Q: Which surface of the target, the BRCT domain of mouse BRCA1-associated RING domain protein 1, does this antibody Fv cover?

Target: NTGQRKNGPLVFIGSGLSSQQQKMLSKLETVLKAKKCMEFDSTVTHVIVPDEEAQSTLKCMLGILSGCWILKFDWVKACLDSKVREQEEKYEV

Starting Fv: VH: QVQLQQWGAGLLKPSETLSLTCAVYGGSFRNVLWSWIRQPPGKGLEWIGEIWQAGITLYNPSLKSRVTMSVDTSKNQFSLKVSSVTAADTAVYFCARRRFSIAGMQVWGKGTTVTVSS VL: QSVLTQPPSASGTPGQRVSISCSGSSSLDPINLVWWYQQLPGTAPKLLIFRENSRPSGVPDRFSGSKSGTSASLAISGLRSEDEADYYCAALDISEIHRVFGTGTKVTVL

The two are predicted to dock like this:
Amino acid sequence: NTGQRKNGPLVFIGSGLSSQQQKMLSKLETVLKAKKCMEFDSTVTHVIVPDEEAQSTLKCMLGILSGCWILKFDWVKACLDSKVREQEEKYEV
Amino acid sequence: QVQLQQWGAGLLKPSETLSLTCAVYGGSFRNVLWSWIRQPPGKGLEWIGEIWQAGITLYNPSLKSRVTMSVDTSKNQFSLKVSSVTAADTAVYFCARRRFSIAGMQVWGKGTTVTVSS
Amino acid sequence: QSVLTQPPSASGTPGQRVSISCSGSSSLDPINLVWWYQQLPGTAPKLLIFRENSRPSGVPDRFSGSKSGTSASLAISGLRSEDEADYYCAALDISEIHRVFGTGTKVTVL
């Protein structure tokens, strides 16, 4: 089931990220040829949080309901290090 | 294989509180949500809400004032309470499980028939 | 409250293709993510399709989902007698942050 959302455009949104973390997410947008949204919409595939736990933010709740990957920021770091899309399962909150 | 077993009182009088429990066997609590759905006789499905074990809850707005869900991780159980019931709450109540990342993979309980007398 | 509208019934003969539409009120537009559930008589629902046209493991490929304009559809090709069931779409109301099930479609195999 981990590959069920591998086909299709990657669309990221950050929830509660620091300015440095937002910068890194924008860099990943370029590396993976993805898109970054400022506001949640139905195209979003990945919600990135700053630490180990999901939060009660609007973006996280909508991501939960829509079935987005809800990922620790370490996923962004890993993808930037490897220059490829890392397996999301390892980084789920 | 994840399995859900559910129970609770099936016959209530108006104004009483409905209380249902769902037990989870063979599954991880990480990255999953626990849901309640009901179906009045001869009618369609109505989502009641869902809860993640860390306390994040989402409720159907039309029911939110009367509904409470909770998780007991030590017993691998989650529960539903619906206060101030009326005949409109008569339905089969299902518990279900889904993952964060795979919103559509749900394991369902067999349902509990709840009847609210007039 | 938001409503997802489905035809109340659909029918076909074995081997035919049956399609079921699902359309939402303006509060559900532009919700692009649709789930489909099958409910056999006397049983709990079963997930058939998620995220428009993805199938969970164990669901045959004769069940497919699609989207056209502002509506979603479930298609059942190669219709079989065991497909006689109620079918529900589901979507999100992003403004009210909850799940909405469709009104349901009874499929009859003639």

A: A hydrophobic helical face made of L58, M61, L62, I64 and L65, along with S66, A54, R5 and E92. Target residues go unprefixed; H: and L: mark the heavy and light chains, each numbered sequentially. All structures and outcomes here are predictions, with no measurements behind them.

Q: Would the first step, L:L33R, compromise the binder's hold?

A: Unlikely; the predicted hold stays about the same. Arginine rests against S66 as leucine does. The pose shifts, L:D29 gaining a hydrogen bond to S42 while L:R51 leaves R5 and S66. The starting design remains the current lead.

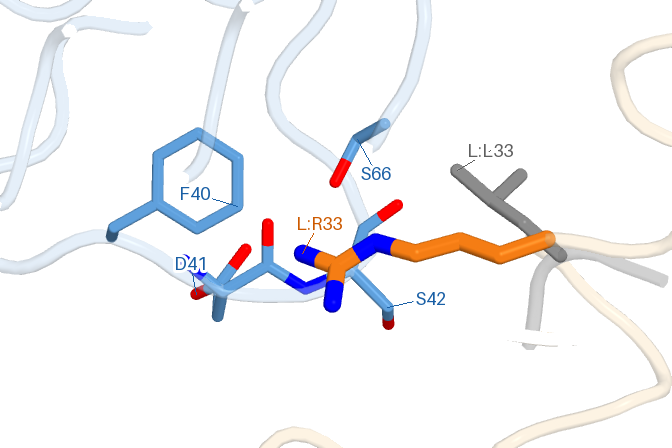
L:L33R near S42 and S66, with the old side chain gray, the new one orange and target residues blue. These views use one predicted model apiece and draw its polar contacts as dashes; a bond that most other predictions lack is treated as absent in the text.

Q: Is it true that H:N31E+H:S101Y+L:L92W would leave binding unaffected?

A: No, predicted binding drops sharply. Beforehand, H:N31 and H:S101 hydrogen-bond to E92, and L:L92 lies against L65 and S66. The variant cannot be placed reliably, so charge repulsion and crowding are only guesses.

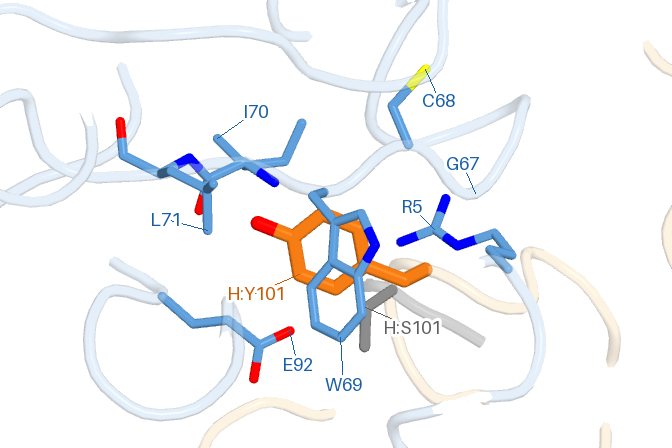
H:S101Y laid onto the earlier pose, near W69, I70 and E92.

Q: Is H:A54G an upgrade or a downgrade?

A: A large predicted upgrade, and it becomes the current lead. This CDR-H2 alanine has no steady contact, and glycine only grazes S56. Elsewhere, H:I56 reaches M61 and H:N31 bonds to the V93 backbone, so glycine may help indirectly by letting the loop settle.

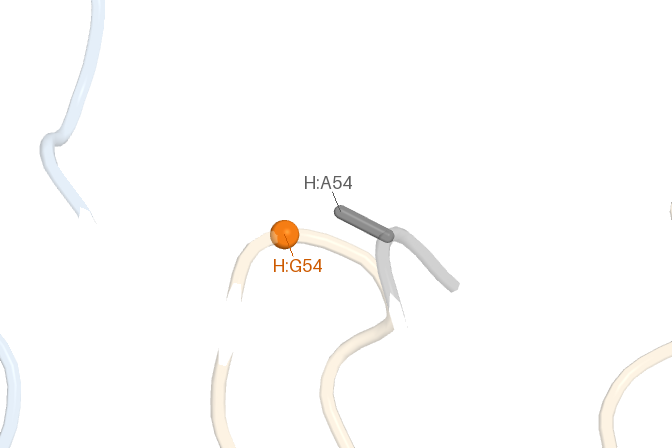
H:A54G, with the old binder laid onto the new pose and no target residue close enough to draw.

Q: Does H:A103P make the association less stable?

A: Yes, the modelled association weakens. Proline in CDR-H3 meets G3 and W69, where alanine has no steady partner, and H:R99 gains a salt bridge to E92. H:N31 loses its bond to V93, but the contacts do not clearly explain the decline.

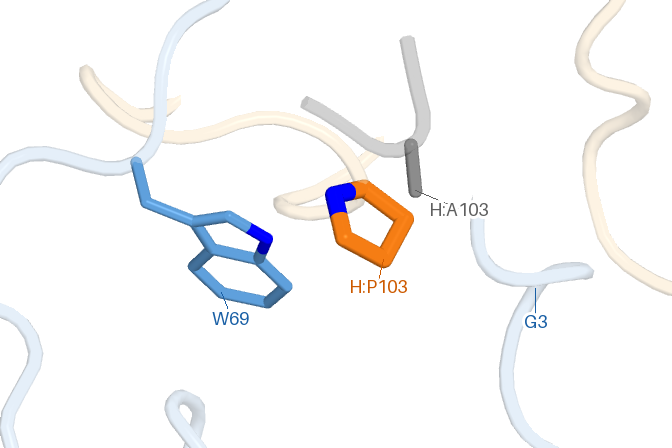
H:A103P beside G3 and W69.

Q: Should I prioritize H:W52L?

A: No, deprioritize it; expected binding falls. This CDR-H2 tryptophan covers A54, Q55 and I64, whereas leucine meets M61 and L65. H:I56 also leaves I64, so poorer burial of that residue may be the cost.

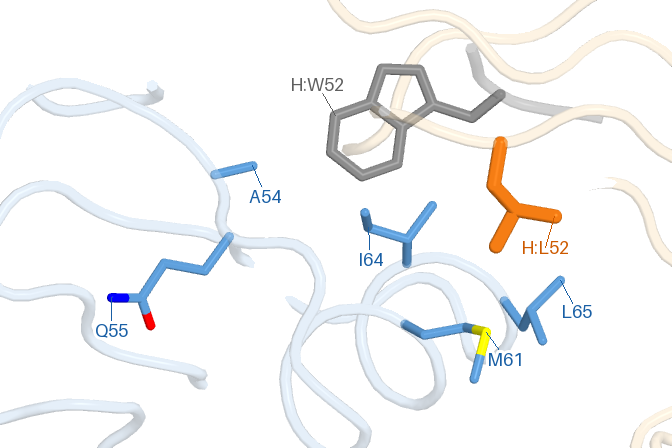
H:W52L among A54, M61, I64 and L65.

Q: Would H:W52V+H:I102R+L:R55L compromise the hold?

A: Unlikely; it is predicted to tighten, and this becomes the current lead. Valine gives up A54 and Q55 but spans M61, I64 and L65. H:R102 trades isoleucine's contact with R5 for W69, E89 and a salt bridge to E92, suiting that acidic patch. L:L55 loses a faint touch on Q4. This step alone cannot apportion the credit.

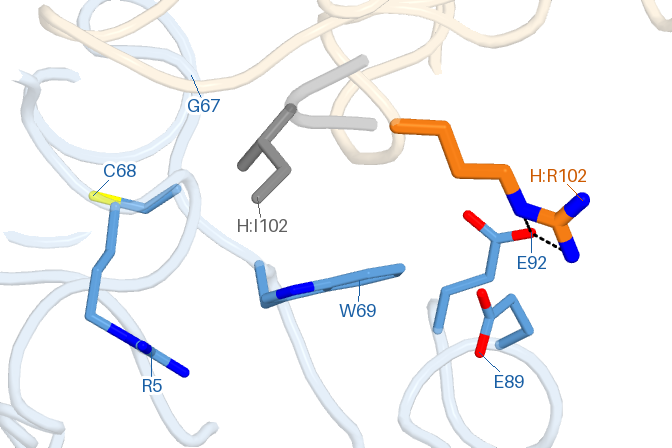
H:I102R with R5, W69, E89 and E92.

Q: Would H:I56M+H:F100L+H:A103Y leave binding unaffected?

A: No, computed binding falls steeply. H:M56 keeps M61, but H:L100 retains only I64, losing A54. H:Y103 stays against G67 and bonds to the L65 backbone, while H:R98 loses its own bond there. Tyrosine may displace a better partner, though no replacement is isolated.

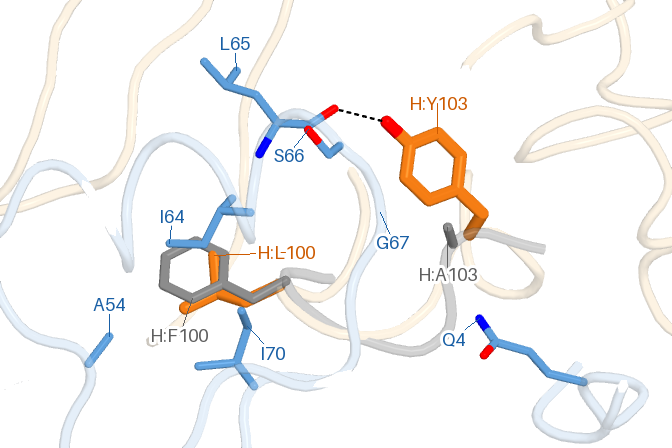
H:F100L+H:A103Y near A54, I64, L65 and G67.

Q: Is H:V52W an upgrade or a downgrade?

A: A large predicted downgrade. Tryptophan adds A54, Q55, S56 and C60 but leaves L65. The pose shifts, H:L58 also leaves L65, and H:R98 loses its bond to the I64 backbone. Valine therefore matters in this background, probably through fit more than smallness, since leucine fares worse than tryptophan in the earlier one.

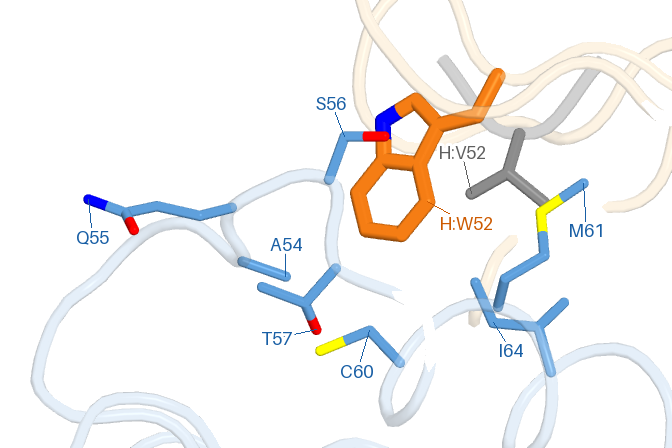
H:V52W near Q55, M61 and I64, with the old binder laid onto the new pose.

Q: Does H:S101F+H:R102K+L:S54R destabilize the association?

A: Yes, greatly, in the prediction. H:S101 lies against W69 and E92 and bonds to the I70 backbone; phenylalanine instead sits among A54, C60, I64, I70 and V93 in a different pose. H:K102 keeps none of arginine's contacts, and L:R54, at a previously idle position, pairs with E92. The rearrangement obscures individual effects.

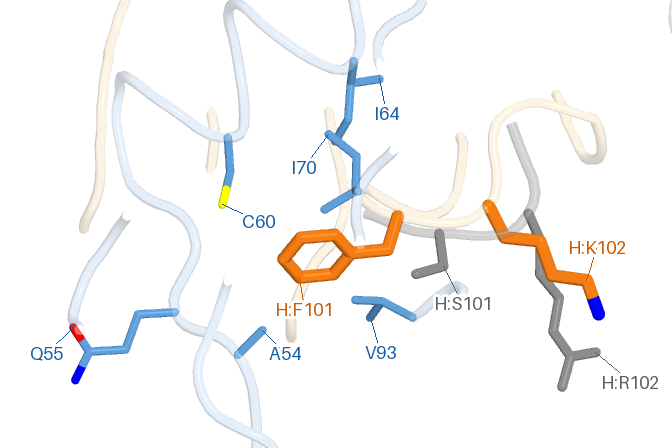
H:S101F+H:R102K with C60, I64 and I70, the old binder laid onto the new pose.

Q: Should H:I56N+L:I94L be a priority?

A: No; predicted binding falls. H:N56 still meets M61, but a polar amide probably suits methionine less well. In CDR-L3, leucine only brushes L62, where isoleucine packs against it. Either could contribute.

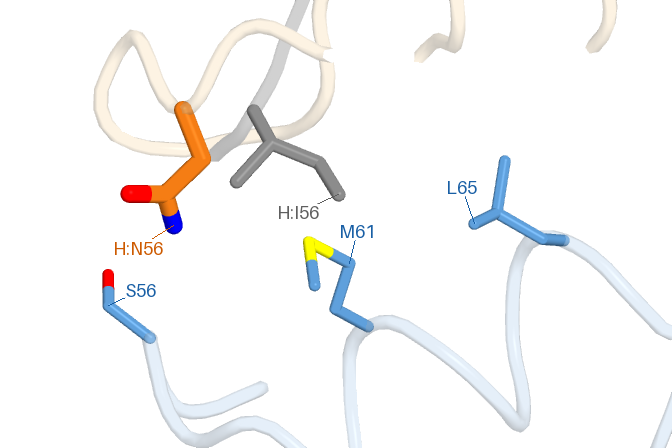
H:I56N near S56, M61 and L65.

Q: Would H:R30K+H:S101A+L:N53E compromise the hold?

A: Yes, it is expected to loosen. Lysine preserves the salt bridge to E53, and L:E53 exchanges glancing contacts with Q4 and R5 for K6. H:A101 loses W69 and the I70 hydrogen bond, while H:R99 loses its bridge to E92. That makes the serine replacement a plausible, unproven cause.

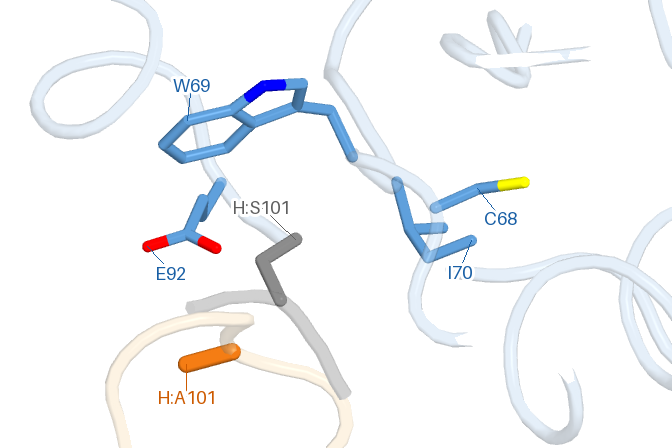
H:S101A beside W69, I70 and E92.

Q: Is it true that L:L92V+L:R99K would leave binding unaffected?

A: No, modelled binding drops. Valine keeps leucine's contact with L65, but lysine loses arginine's hydrogen bond to the L65 backbone. Arginine's reach and geometry may matter more than its charge.

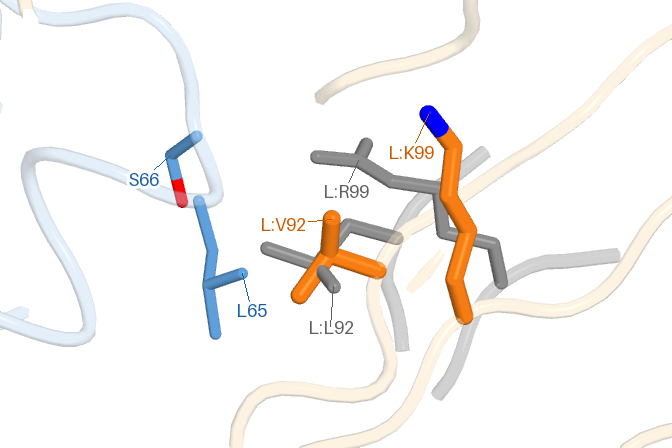
L:L92V+L:R99K beside L65 and S66.

Q: Is H:F100L+L:L92V+L:I97A an upgrade or a downgrade?

A: A large computed downgrade. H:L100 keeps I64 and trades A54 for I70, L:V92 keeps L65, and L:A97 meets M61 and L62 where isoleucine skims L58 and L65. The damage may lie elsewhere, as H:R30 loses E53 and H:L33 loses L65.

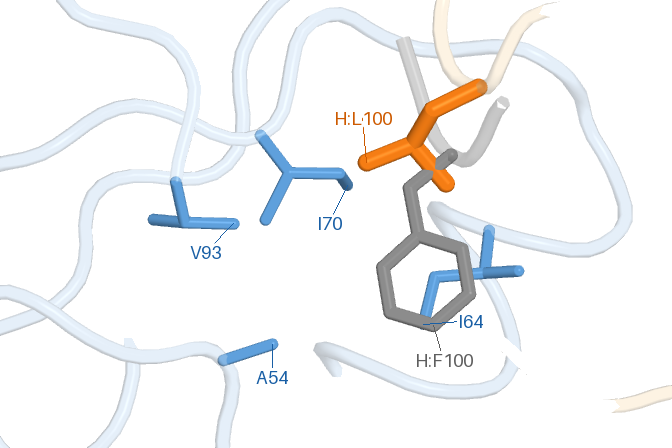
H:F100L among A54, I64 and I70.

Q: Does H:R102M+L:L92N make the association less stable?

A: Yes, much less, as modelled. Neutral methionine gives up W69, E89 and the E92 salt bridge, merely grazing G3 and G67. L:N92 stays on L65 and adds a bond to its backbone, but the pose shifts and H:R30 loses E53. Lost charge pairing probably contributes.

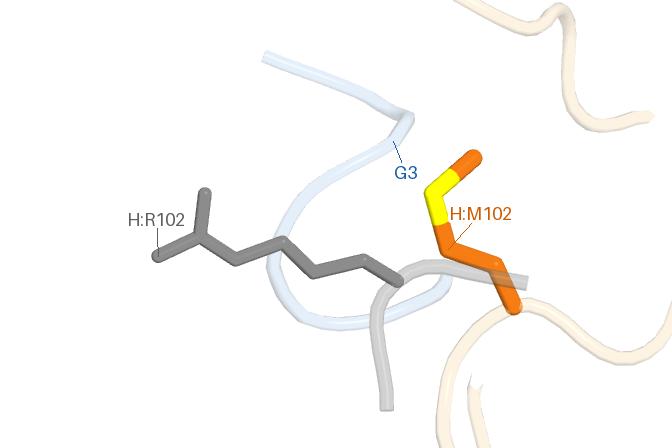
H:R102M near G3, with the old binder laid onto the new pose.

Q: Should I prioritize H:A103P+L:L55R?

A: Yes; predicted binding rises, and it becomes the current lead. Proline keeps G67 and adds Q4, to which the H:S101 backbone now bonds, although H:R102 leaves W69 and E89. Neither residue at L:55 has a steady contact. Since proline hurts earlier with L:R55 also present, its effect seems to depend on H:V52, H:R102 or both.

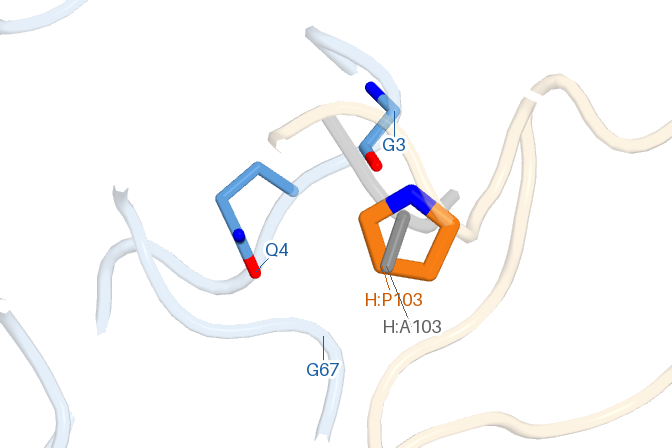
H:A103P beside G3, Q4 and G67.

Q: Would H:G55A+H:P103T+L:R51S compromise the hold?

A: Yes, severely, by the prediction. H:A55 loses a faint touch on M61, and threonine leaves Q4 and G67 for E89 and E92. L:S51 escapes the like charge of R5 and still bonds to S66, but loses V44 and G67. The shifted pose also breaks H:R98's bond to L65 and H:R99's bridge to E92, so blame may be shared.

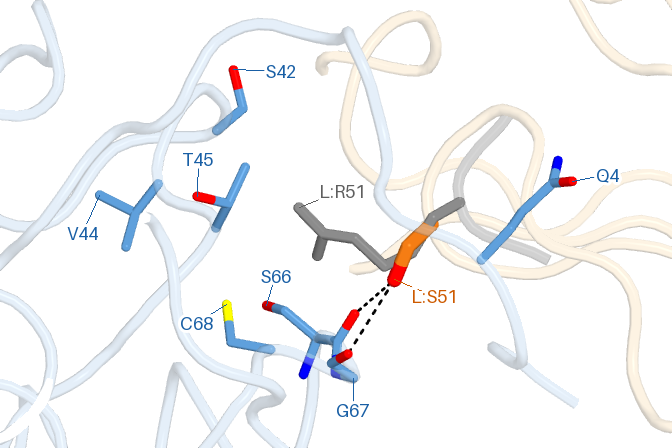
L:R51S near V44, S66 and G67.

Q: Would H:R30S+H:S101R+H:R102I leave binding unaffected?

A: No, expected binding drops sharply. H:S30 loses the E53 salt bridge, H:I102 loses the E92 bridge and a bond to T2, and H:R101 retains only W69 as the pose shifts. An arginine next door apparently cannot make up for those removed.

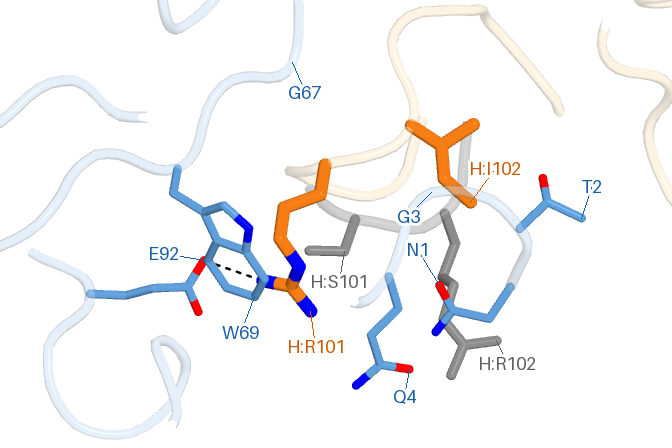
H:S101R+H:R102I near T2, W69 and E92, with the old binder laid onto the new pose.

Q: Is H:R98F+L:F50L an upgrade or a downgrade?

A: A large predicted downgrade. H:F98 touches I64, but its ring cannot donate arginine's hydrogen bonds to the I64 and L65 backbones. Framework residue L:F50 lies against Q4 and R5, whereas leucine only brushes T2. The pose shifts, and either loss could matter.

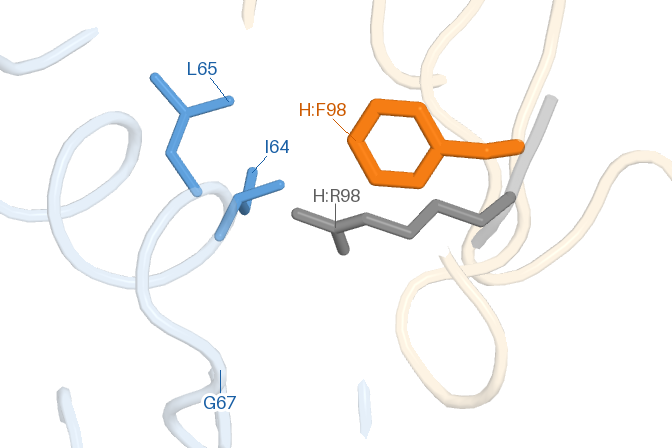
H:R98F beside I64, L65 and G67.

Q: Which design ranks highest overall?

A: The one carrying H:W52V+H:A54G+H:I102R+H:A103P, with a confidently modelled interface and far better predicted binding than the start.

Its sequence: VH: QVQLQQWGAGLLKPSETLSLTCAVYGGSFRNVLWSWIRQPPGKGLEWIGEIVQGGITLYNPSLKSRVTMSVDTSKNQFSLKVSSVTAADTAVYFCARRRFSRPGMQVWGKGTTVTVSS VL: QSVLTQPPSASGTPGQRVSISCSGSSSLDPINLVWWYQQLPGTAPKLLIFRENSRPSGVPDRFSGSKSGTSASLAISGLRSEDEADYYCAALDISEIHRVFGTGTKVTVL

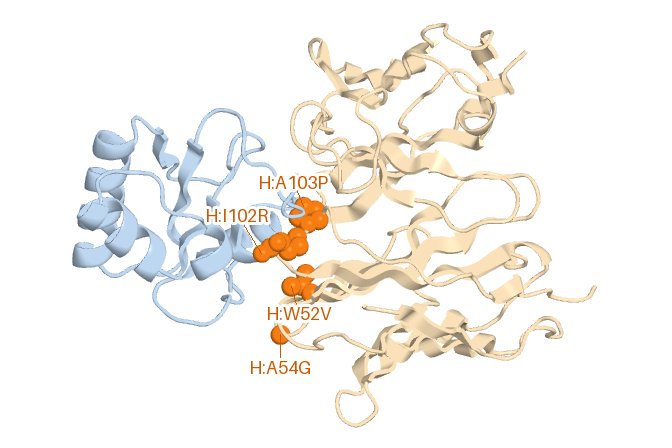
The whole final complex, target pale blue and binder pale orange, with side chains that differ from the start as orange spheres.

Q: What does this target want from a binder?

A: The predictions favor hydrophobic cover for M61, L62, I64 and L65, from valine at H:52 alongside H:I56, H:F100, L:L92 and L:I94, with glycine nearby at H:54. They favor arginines at H:98 and L:99 to bond with the helix backbone, and positive charge toward E53 and E92 from H:R30, H:R99 and H:R102. Small, polar serine suits H:101, while proline suits H:103 only in the right background.

They disfavor tryptophan at H:52 once H:R102 is present, large side chains at H:101, and replacing the arginines at H:98, H:102 or L:99, even with lysine at the latter two. The preferences at H:52 and H:54 rest on single replacements; most others are inferred from combined ones.